Biochemist: There is a glycine at this site, set in a loop between an aspartate and a glutamine, where the antibody hydrogen-bonds directly to the target's backbone. The target is the cell division protein FtsQ from Bacteroidota, possibly just one domain of it, and the binder is an antibody Fv.

Target: MIAFIQHDKFWKAQVAQLDMNSRGEITILPQVTGQLVEFGSAVDFENKFRKLMIFYKEILPTRGWTRYKRINLEYDGQIIAE

Starting design: VH: QVQLQESGPGLVAPSQSLSITCTVSGFSLTGYAVNWVRQPPGKGLEWLGMIRHDGKTSYNSALKSRLSISKDNSKSQVFLKMNSLHTDDTARYYCARVNNDALDYWGQGTTVTVSS VL: DIVLTQSPASLSASVGETVTITCRASGNEPGFNAWYQQKQGKSPQLLVYYGDALADGVPSRFSGSGSGTQYSLKINSLQPDDFGSYYCQHYLDNLFTFGGGTKLEIK

Predicted starting complex, target first:
């Protein structure tokens, strides 16, 4: 996961902080916004970053960069943003 | 092995309530959301609503006043209730699993006919 | 709620032709996009998710493209098994919406 972020120009610039708790649950603080990304485990992290890329490139420019405070990627089924 | 199966009443009188059960297997309702979708004869798909992994629900705004979705995680069952039926509610009713913000597995559907 | 305008509503084509179906979200509402195929008398089947990702088992002659507000499904070299109905889908903010559908018929 760390190597994936470092090899991607967008994520290398966008991931300001990455925290992991004792259960392996990951939280990301992005650079551009006051958002919190509730990433969950690193399992299937490439798919989670694909969802997040669509959100950042396709959704936030139109909906507004501050529209959502929390973005939950913990569940494979759906992205949840509030 | 993901499977969903709808079970409903078949024929219902107008003004009555509809209850349909979706029984799922091969995945946990604590990890995935389930949608309800209907299709009137010869017509397109209409989204009815969703129940999330955490039990929160959302509904098609046009139908929200008549719909209720609930689940029993331990029984692997999702429930749809629709009140105040009209003949226009005649349709095939599907449940489907949400994965990757899309509906990757669908039940076979159950036909509900609303007739006086 | 958004409206998904899907076009064309019906389409006649021959085996071996290439067709494109389009979908537009009302009000410039972006979202996550998917495409479904429904054969007569069957449940819908997922073809494309995230706008351009093929679901498992879907032949590479299907492709999705476009942005979160306007997107297309392209079917290259139509096969007899491809005739049926196609639906687009939009998802955002816990709300799903389907397009009106496209009937793809043999010419």
């Amino acid at each position: 996961m760390i190597a994936f972020i470092q090899h991607d120009k967008f994520w290398k610039a966008q991931v300001a902080q990455l925290d992991m708790n004792s259960r392996g649950e990951i939280t990301i603080l992005p650079q551009v916004t006051g958002q919190l990304v509730e990433f969950g485990s690193a399992v299937d992290f490439e798919n989670k970053f694909r969802k997040l890329m669509i959100f950042y490139k396709e959704i936030l420019p139109t909906r507004g960069w501050t529209r959502y405070k929390r973005i939950n990627l913990e569940y494979d089924g759906q992205i949840i943003a509030e | 092995q993901v499977q969903l199966q709808e079970s409903g009443p078949g024929l219902v009188a107008p003004s009555q309530s509809l209850s349909i059960t979706c029984t799922v297997s091969g995945f946990s309702l604590t990890g995935y959301a389930v949608n309800w979708v209907r299709q009137p004869p010869g017509k397109g798909l209409e989204w009815l609503g969703m129940i999330r992994h955490d039990g929160k629900t959302s509904y098609n705004s046009a139908l929200k006043s008549r719909l209720s979705i609930s689940k029993d995680n331990s029984k692997s069952q999702v429930f749809l209730k629709m009140n105040s039926l009209h003949t226009d509610d005649t349709a095939r009713y599907y449940c489907a699993r949400v994965n990757n913000d899309a509906l990757d597995y669908w039940g076979q559907g159950t036909t509900v006919t609303v007739s006086s | 709620d958004i409206v998904l305008t899907q076009s064309p509503a019906s389409l006649s084509a021959s085996v071996g032709e290439t067709v494109t179906i389009t979908c537009r979200a009302s009000g410039n509402e972006p979202g996550f996009n998917a495409w479904y195929q429904q054969k007569q008398g069957k449940s819908p089947q997922l073809l494309v998710y995230y706008g351009d990702a093929l679901a498992d088992g879907v032949p590479s002659r299907f492709s999705g493209s476009g942005s979160g507000t306007q997107y297309s499904l392209k079917i290259n070299s139509l096969q007899p098994d491809d005739f049926g109905s196609y639906y687009c889908q939009h998802y955002l903010d816990n709300l799903f919406t389907f397009g009106g559908g496209t009937k793809l018929e043999i010419k």

Structural biologist: That is Gly77, and the heavy chain meets its loop, while the light chain lies mostly against a helical face. All the structures here are computed, and the effect of each change is inferred from how a prediction model scores the interface, with nothing measured. Numbering runs sequentially along each chain, not by an antibody scheme. I mark antibody residues as heavy-chain or light-chain, and the rest belong to the target. The baseline is the best design so far, on which each mutant is built.

Biochemist: What does heavy-chain Tyr32→Thr do, in CDR-H1?

Structural biologist: It ranks about level with the baseline. The tyrosine rests against Asp76 and Gly77, whereas the shorter threonine keeps no steady contact. Heavy-chain Asn100 also loses its backbone hydrogen bond to Asp76. Heavy-chain Asn99 settles against Gly77 and light-chain Tyr50 hydrogen-bonds to Lys51, which may compensate.

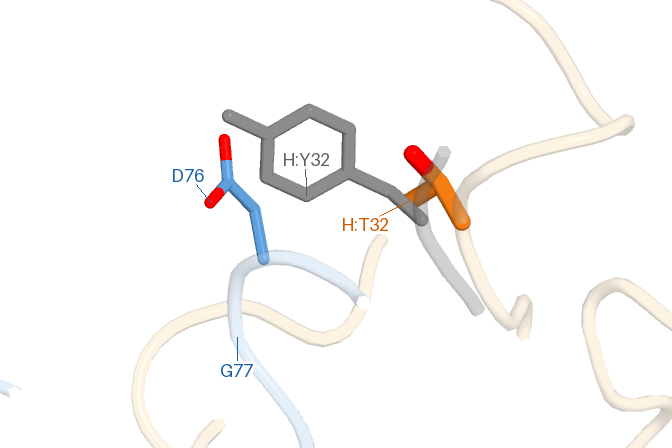
Heavy-chain Tyr32→Thr beside Asp76 and Gly77, with the old side chain in gray, the new one in orange and target residues in blue. In every panel, a dashed line is a polar contact in that particular model; the description keeps to bonds found in a majority of the models.

Biochemist: And light-chain Leu92→Ser, in CDR-L3?

Structural biologist: That mutant ranks worse. Leucine lies against Ile59 and Arg63, while serine offers only a hydrogen bond to Arg63. Light-chain Pro30 likewise trades its packing with that arginine for a backbone hydrogen bond. Polar links seem a poor substitute for covering this partly greasy surface.

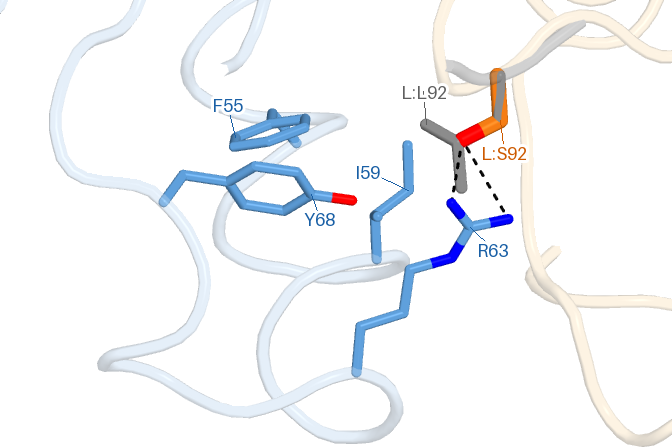
Light-chain Leu92→Ser with Phe55, Ile59, Arg63 and Tyr68.

Biochemist: How about heavy-chain Asn100→Gln, in CDR-H3?

Structural biologist: The ranking hardly moves. Glutamine keeps the hydrogen bond to Asn47 and the backbone bonds to Asp76 and Gly77, and it reaches Lys51 too, though light-chain Tyr50 slips off Arg50. Backbone pairing needs no particular side chain, which may be why either amide serves.

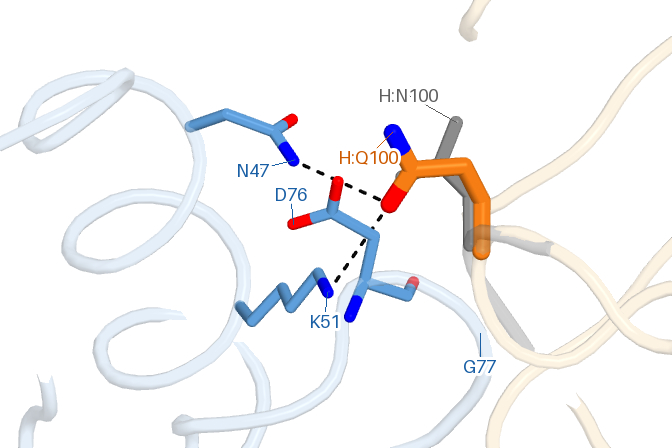
Heavy-chain Asn100→Gln with Asn47, Lys51, Asp76 and Gly77.

Biochemist: What about heavy-chain Tyr32→Arg + light-chain Asp52→Tyr, the latter in CDR-L2?

Structural biologist: Together they score about even with the baseline. The new arginine forms a salt bridge with Asp76 and hydrogen-bonds to its backbone. The new tyrosine gives up the aspartate's salt bridge to Arg50 and only grazes Arg50 and Ile54. A gain may cancel a loss, but the pair can't show that.

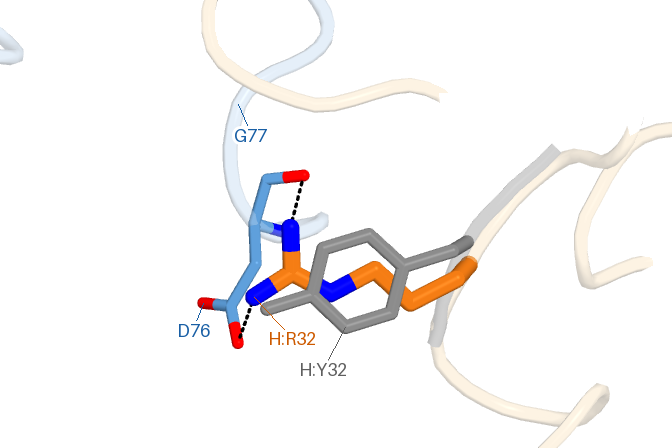
Heavy-chain Tyr32→Arg with Asp76 and Gly77.

Biochemist: How does heavy-chain Asn99→Lys, in CDR-H3, fare?

Structural biologist: It scores above the baseline and takes its place. Asparagine only brushes Asp76 and Gly77, but lysine lies against Asp76. A positive charge plausibly suits that acidic neighbor, although no salt bridge appears. Heavy-chain Tyr32 gains a hydrogen bond to Asp76, heavy-chain Val98 meets Gln78 and heavy-chain Asp101 meets Lys51, while light-chain Tyr91 loses its hydrogen bond to Gln78.

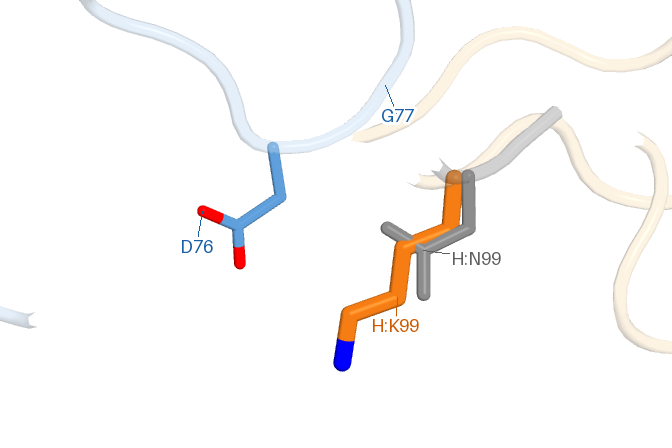
Heavy-chain Asn99→Lys with Asp76 and Gly77.

Biochemist: What happens with light-chain Phe32→Asp, in CDR-L1?

Structural biologist: It ranks far worse. The ring nestles among Lys51, Ile54, Phe55, Ile59 and Ile79, bridging the helical face and the loop. Aspartate stays by Lys51 and Ile54, even forming a salt bridge with the lysine, but loses the rest. I infer that this hydrophobic patch needs a large nonpolar partner, and an ion pair at its rim cannot replace one.

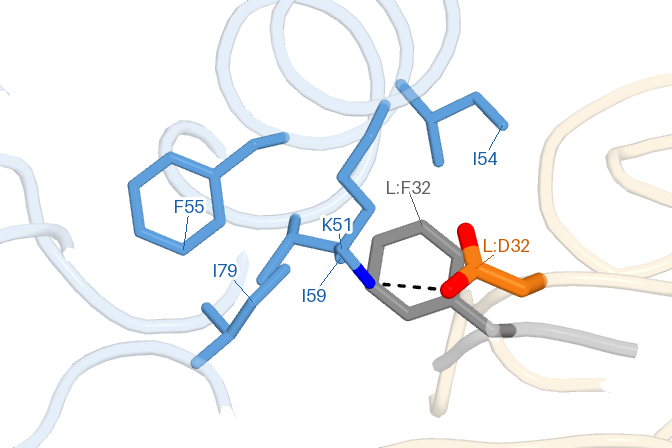
Light-chain Phe32→Asp with Lys51, Ile54, Phe55, Ile59 and Ile79.

Biochemist: And light-chain Asp52→Phe?

Structural biologist: This one scores below the baseline. Phenylalanine leans on Arg50, but the salt bridge is gone and nothing else shifts. That suggests the charge pairing is worth more than the ring contact. Tyrosine here leaves the ranking level, but it comes with a second change that could mask a cost.

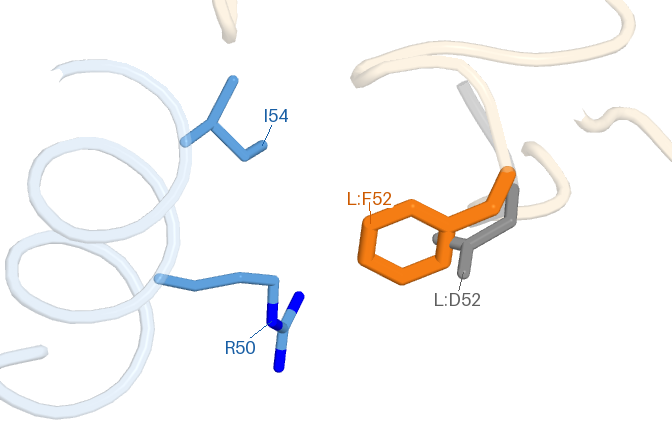
Light-chain Asp52→Phe with Arg50 and Ile54.

Biochemist: What comes of heavy-chain Gly31→Ser, in CDR-H1?

Structural biologist: There is no real difference in rank. Glycine and serine both just skim Tyr75, so the added hydroxyl appears to have little to do.

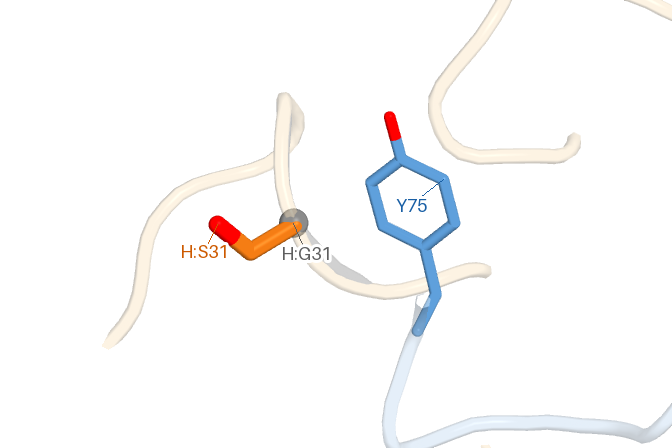
Heavy-chain Gly31→Ser with Tyr75.

Biochemist: What about heavy-chain Tyr32→Asp?

Structural biologist: It ranks much like the baseline. The tyrosine's packing and hydrogen bond with Asp76 disappear, and aspartate finds no lasting partner. With threonine also tolerated, and arginine within a pair, this position seems to contribute little despite its contacts.

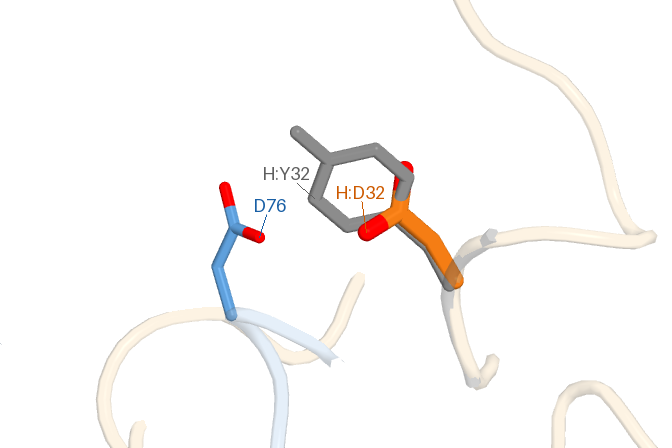
Heavy-chain Tyr32→Asp with Asp76.

Biochemist: And light-chain Asp52→Lys?

Structural biologist: The mutant ranks worse. Lysine puts a positive charge where aspartate pairs with Arg50, and it holds no stable contact. Heavy-chain Met50 and heavy-chain Val98 also leave Gln78, and heavy-chain Asp101 loses its packing with Lys51. As with phenylalanine, the missing salt bridge is a likely cause, perhaps joined here by repulsion.

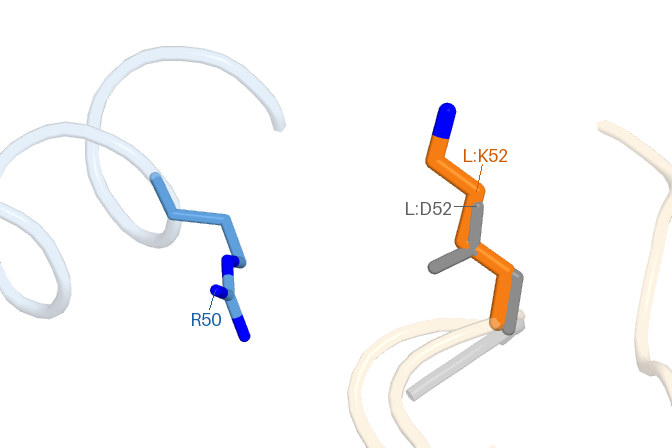
Light-chain Asp52→Lys with Arg50.

Biochemist: How does heavy-chain Asp101→Thr do, in CDR-H3?

Structural biologist: It scores below the baseline. The aspartate forms a salt bridge with Lys51, sits against Gln78 and Ile79, and hydrogen-bonds to the backbones of Gly77 and Ile79. Threonine retains only the backbone pairing with Gly77, and nearby heavy-chain contacts with Asp76 and Gln78 fall away. The carboxylate seems to fasten the antibody to helix and loop at once.

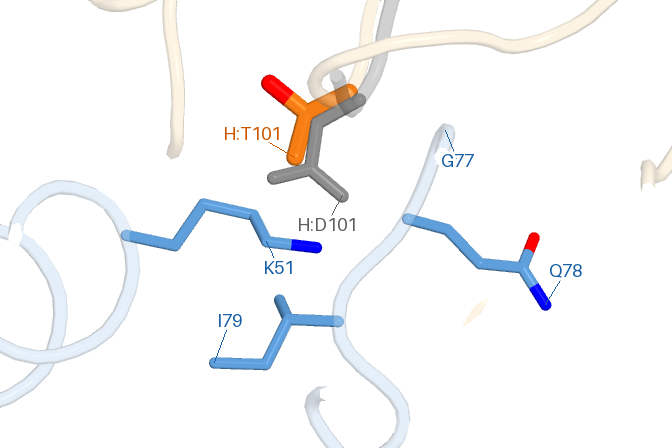
Heavy-chain Asp101→Thr with Lys51, Gly77, Gln78 and Ile79.

Biochemist: What does light-chain Pro30→Glu do, in CDR-L1?

Structural biologist: It ranks worse. Proline fits against Ile59, Thr62 and Arg63, while glutamate makes only glancing contact with Glu58, Ile59 and Thr62. The framework's light-chain Gly68 also loses its backbone hydrogen bond to Glu58. A compact, rigid ring probably suits this surface more than a flexible acid placed near another acid.

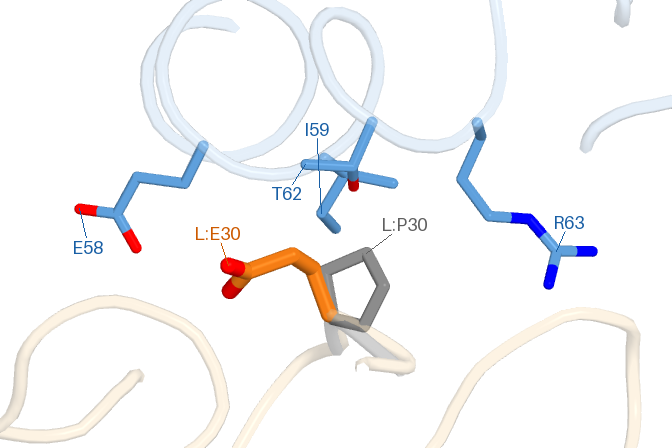
Light-chain Pro30→Glu with Glu58, Ile59, Thr62 and Arg63.

Biochemist: And heavy-chain Gly31→Phe?

Structural biologist: It scores on a par with the baseline. The ring does settle against Tyr75, which glycine hardly reaches. Since neither serine nor phenylalanine matters, this looks like an edge of the site, where extra contact earns little.

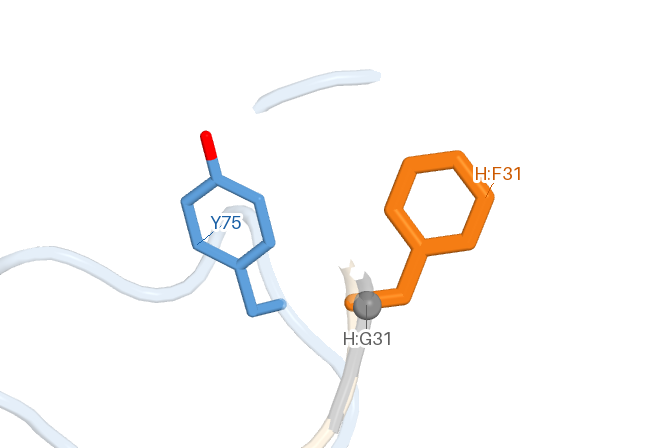
Heavy-chain Gly31→Phe with Tyr75.

Biochemist: What about heavy-chain Val98→Ala, in CDR-H3?

Structural biologist: That ranks better and becomes the baseline. Valine touches Gly77 and Gln78, and alanine only Gly77. Heavy-chain Met50 leaves Gln78 as well, but heavy-chain Lys99 gains a backbone hydrogen bond with Gly77. My inference is that the smaller side chain lets the two backbones fit together more comfortably.

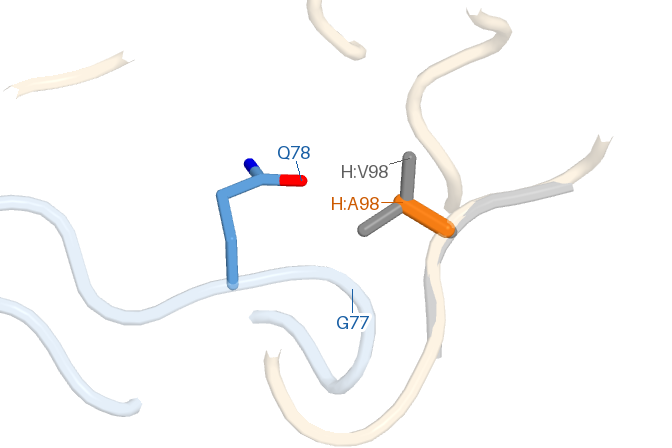
Heavy-chain Val98→Ala with Gly77 and Gln78.

Biochemist: How does light-chain Tyr50→Ser, in CDR-L2, compare?

Structural biologist: It scores below the baseline. Tyrosine stretches across Asn47, Arg50, Lys51 and Ile54, hydrogen-bonding to Asn47, whereas serine scarcely reaches Ile54. The salt bridge from light-chain Asp52 to Arg50 goes too, though light-chain Asp93 gains one with Arg67. The ring apparently both covers the helix and steadies its neighbors.

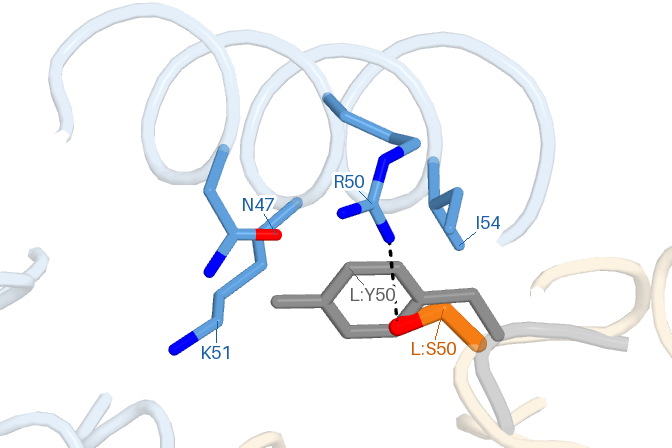
Light-chain Tyr50→Ser with Asn47, Arg50, Lys51 and Ile54.

Biochemist: And heavy-chain Arg52→Leu + heavy-chain Asp101→Glu, in CDR-H2 and CDR-H3?

Structural biologist: The pair ranks better, so both changes enter the baseline. Leucine takes over the arginine's contact with Ile80, a natural match for a nonpolar residue. Glutamate keeps the salt bridge to Lys51 and the bonds to the Gly77 and Ile79 backbones, and adds packing with Ile79. Light-chain Tyr91 gives up its own packing there, and heavy-chain Lys99 loses its backbone bond to Gly77. Either change, or both, could be responsible.

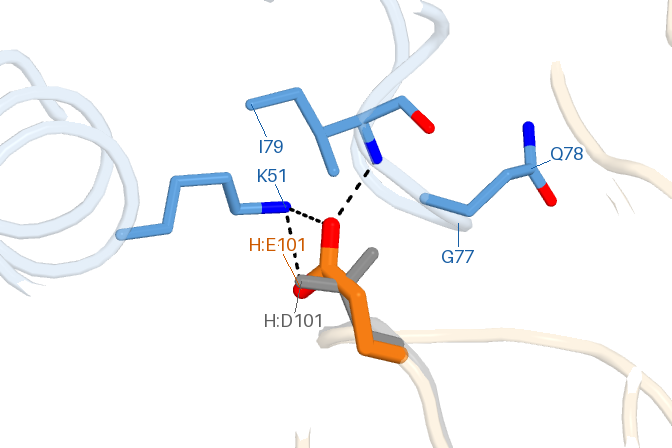
Heavy-chain Asp101→Glu with Lys51, Gly77, Gln78 and Ile79.

Biochemist: What about heavy-chain Leu52→His + light-chain Tyr91→Asp, the latter in CDR-L3?

Structural biologist: This mutant ranks worse. Histidine loses the leucine's hold on Ile80, and aspartate loses the tyrosine's packing with Gln78 and its hydrogen bond to the Ile79 backbone. Each new residue merely brushes Gln78. Light-chain Pro30 and light-chain Leu92 also come away from Ile59. The interface seems to loosen broadly, and I can't divide the blame.

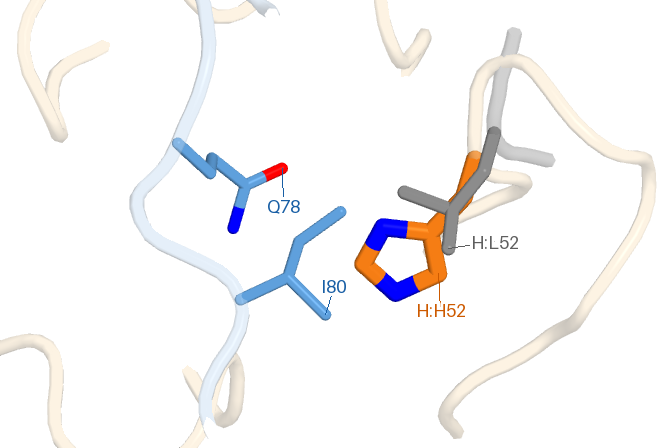
Heavy-chain Leu52→His with Gln78 and Ile80.

Biochemist: And heavy-chain Thr30→Arg + heavy-chain Glu101→Val, the former in CDR-H1?

Structural biologist: They score below the baseline, which stays. Arginine, like threonine, only grazes Tyr75. Valine still touches Lys51 and Gln78 and pairs its backbone with the loop, but loses the salt bridge and the contacts with Ile79. Heavy-chain Tyr32 leaves Asp76, and heavy-chain Leu52 shifts from Ile80 to Gln78. Losing the acid is a plausible cause, given what threonine does at that position, but this pair doesn't isolate it.

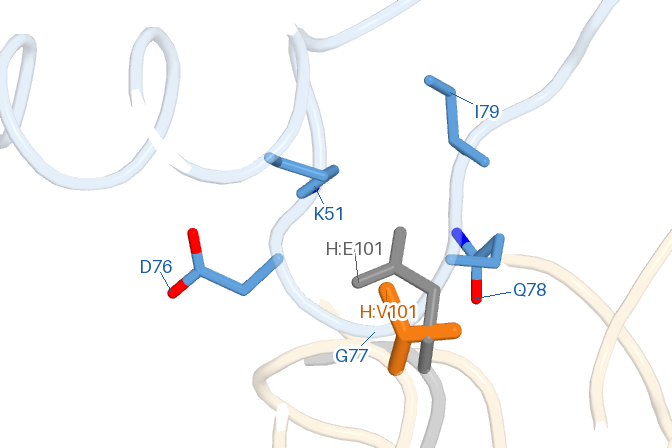
Heavy-chain Glu101→Val with Lys51, Asp76, Gly77, Gln78 and Ile79.

Biochemist: Which design is best overall?

Structural biologist: The one carrying heavy-chain Arg52→Leu + Val98→Ala + Asn99→Lys + Asp101→Glu, with the light chain unchanged. It ranks far better than the start and its predicted interface is confident, though whether it really binds is unknown.

Final design: VH: QVQLQESGPGLVAPSQSLSITCTVSGFSLTGYAVNWVRQPPGKGLEWLGMILHDGKTSYNSALKSRLSISKDNSKSQVFLKMNSLHTDDTARYYCARAKNEALDYWGQGTTVTVSS VL: DIVLTQSPASLSASVGETVTITCRASGNEPGFNAWYQQKQGKSPQLLVYYGDALADGVPSRFSGSGSGTQYSLKINSLQPDDFGSYYCQHYLDNLFTFGGGTKLEIK

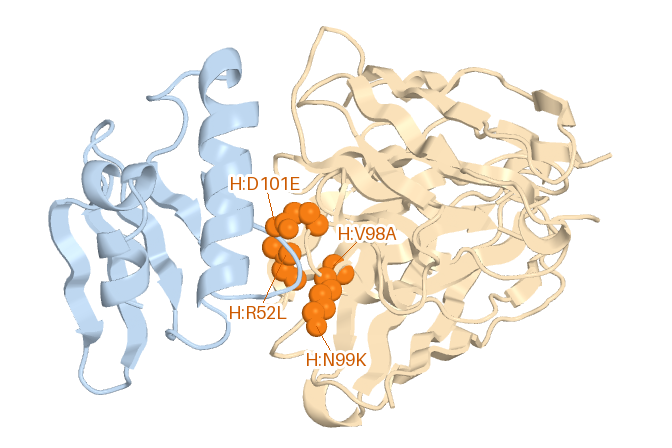
The whole final complex, with the target in pale blue, the binder in pale orange and the side chains that differ from the start as orange spheres.

Biochemist: So what does this target want from a binder?

Structural biologist: On the helical face, the predictions favor aromatic and nonpolar cover. Above all that means light-chain Phe32 in the patch formed by Ile54, Phe55, Ile59 and Ile79, with light-chain Tyr50 along the helix and light-chain Pro30 and light-chain Leu92 by Ile59 and Arg63. They also favor acids facing the basic residues: aspartate at light-chain 52 for Arg50, and glutamate or aspartate at heavy-chain 101 for Lys51. Light-chain Glu29 and light-chain Asp93 pair with Arg63 too, but no mutant tests them.

At the loop, the predictions favor CDR-H3 pairing backbone to backbone with Asp76 and Gly77, with a small residue at heavy-chain 98, lysine at heavy-chain 99 and either amide at heavy-chain 100. Heavy-chain Leu52 against Ile80 and light-chain Tyr91 against Gln78 look useful, on the evidence of paired changes only. Heavy-chain 31 and 32 are forgiving. What the predictions discourage is removing the acids that face Arg50 and Lys51, or replacing the light chain's nonpolar cover with small polar or charged side chains, even when the swap brings a new hydrogen bond or salt bridge.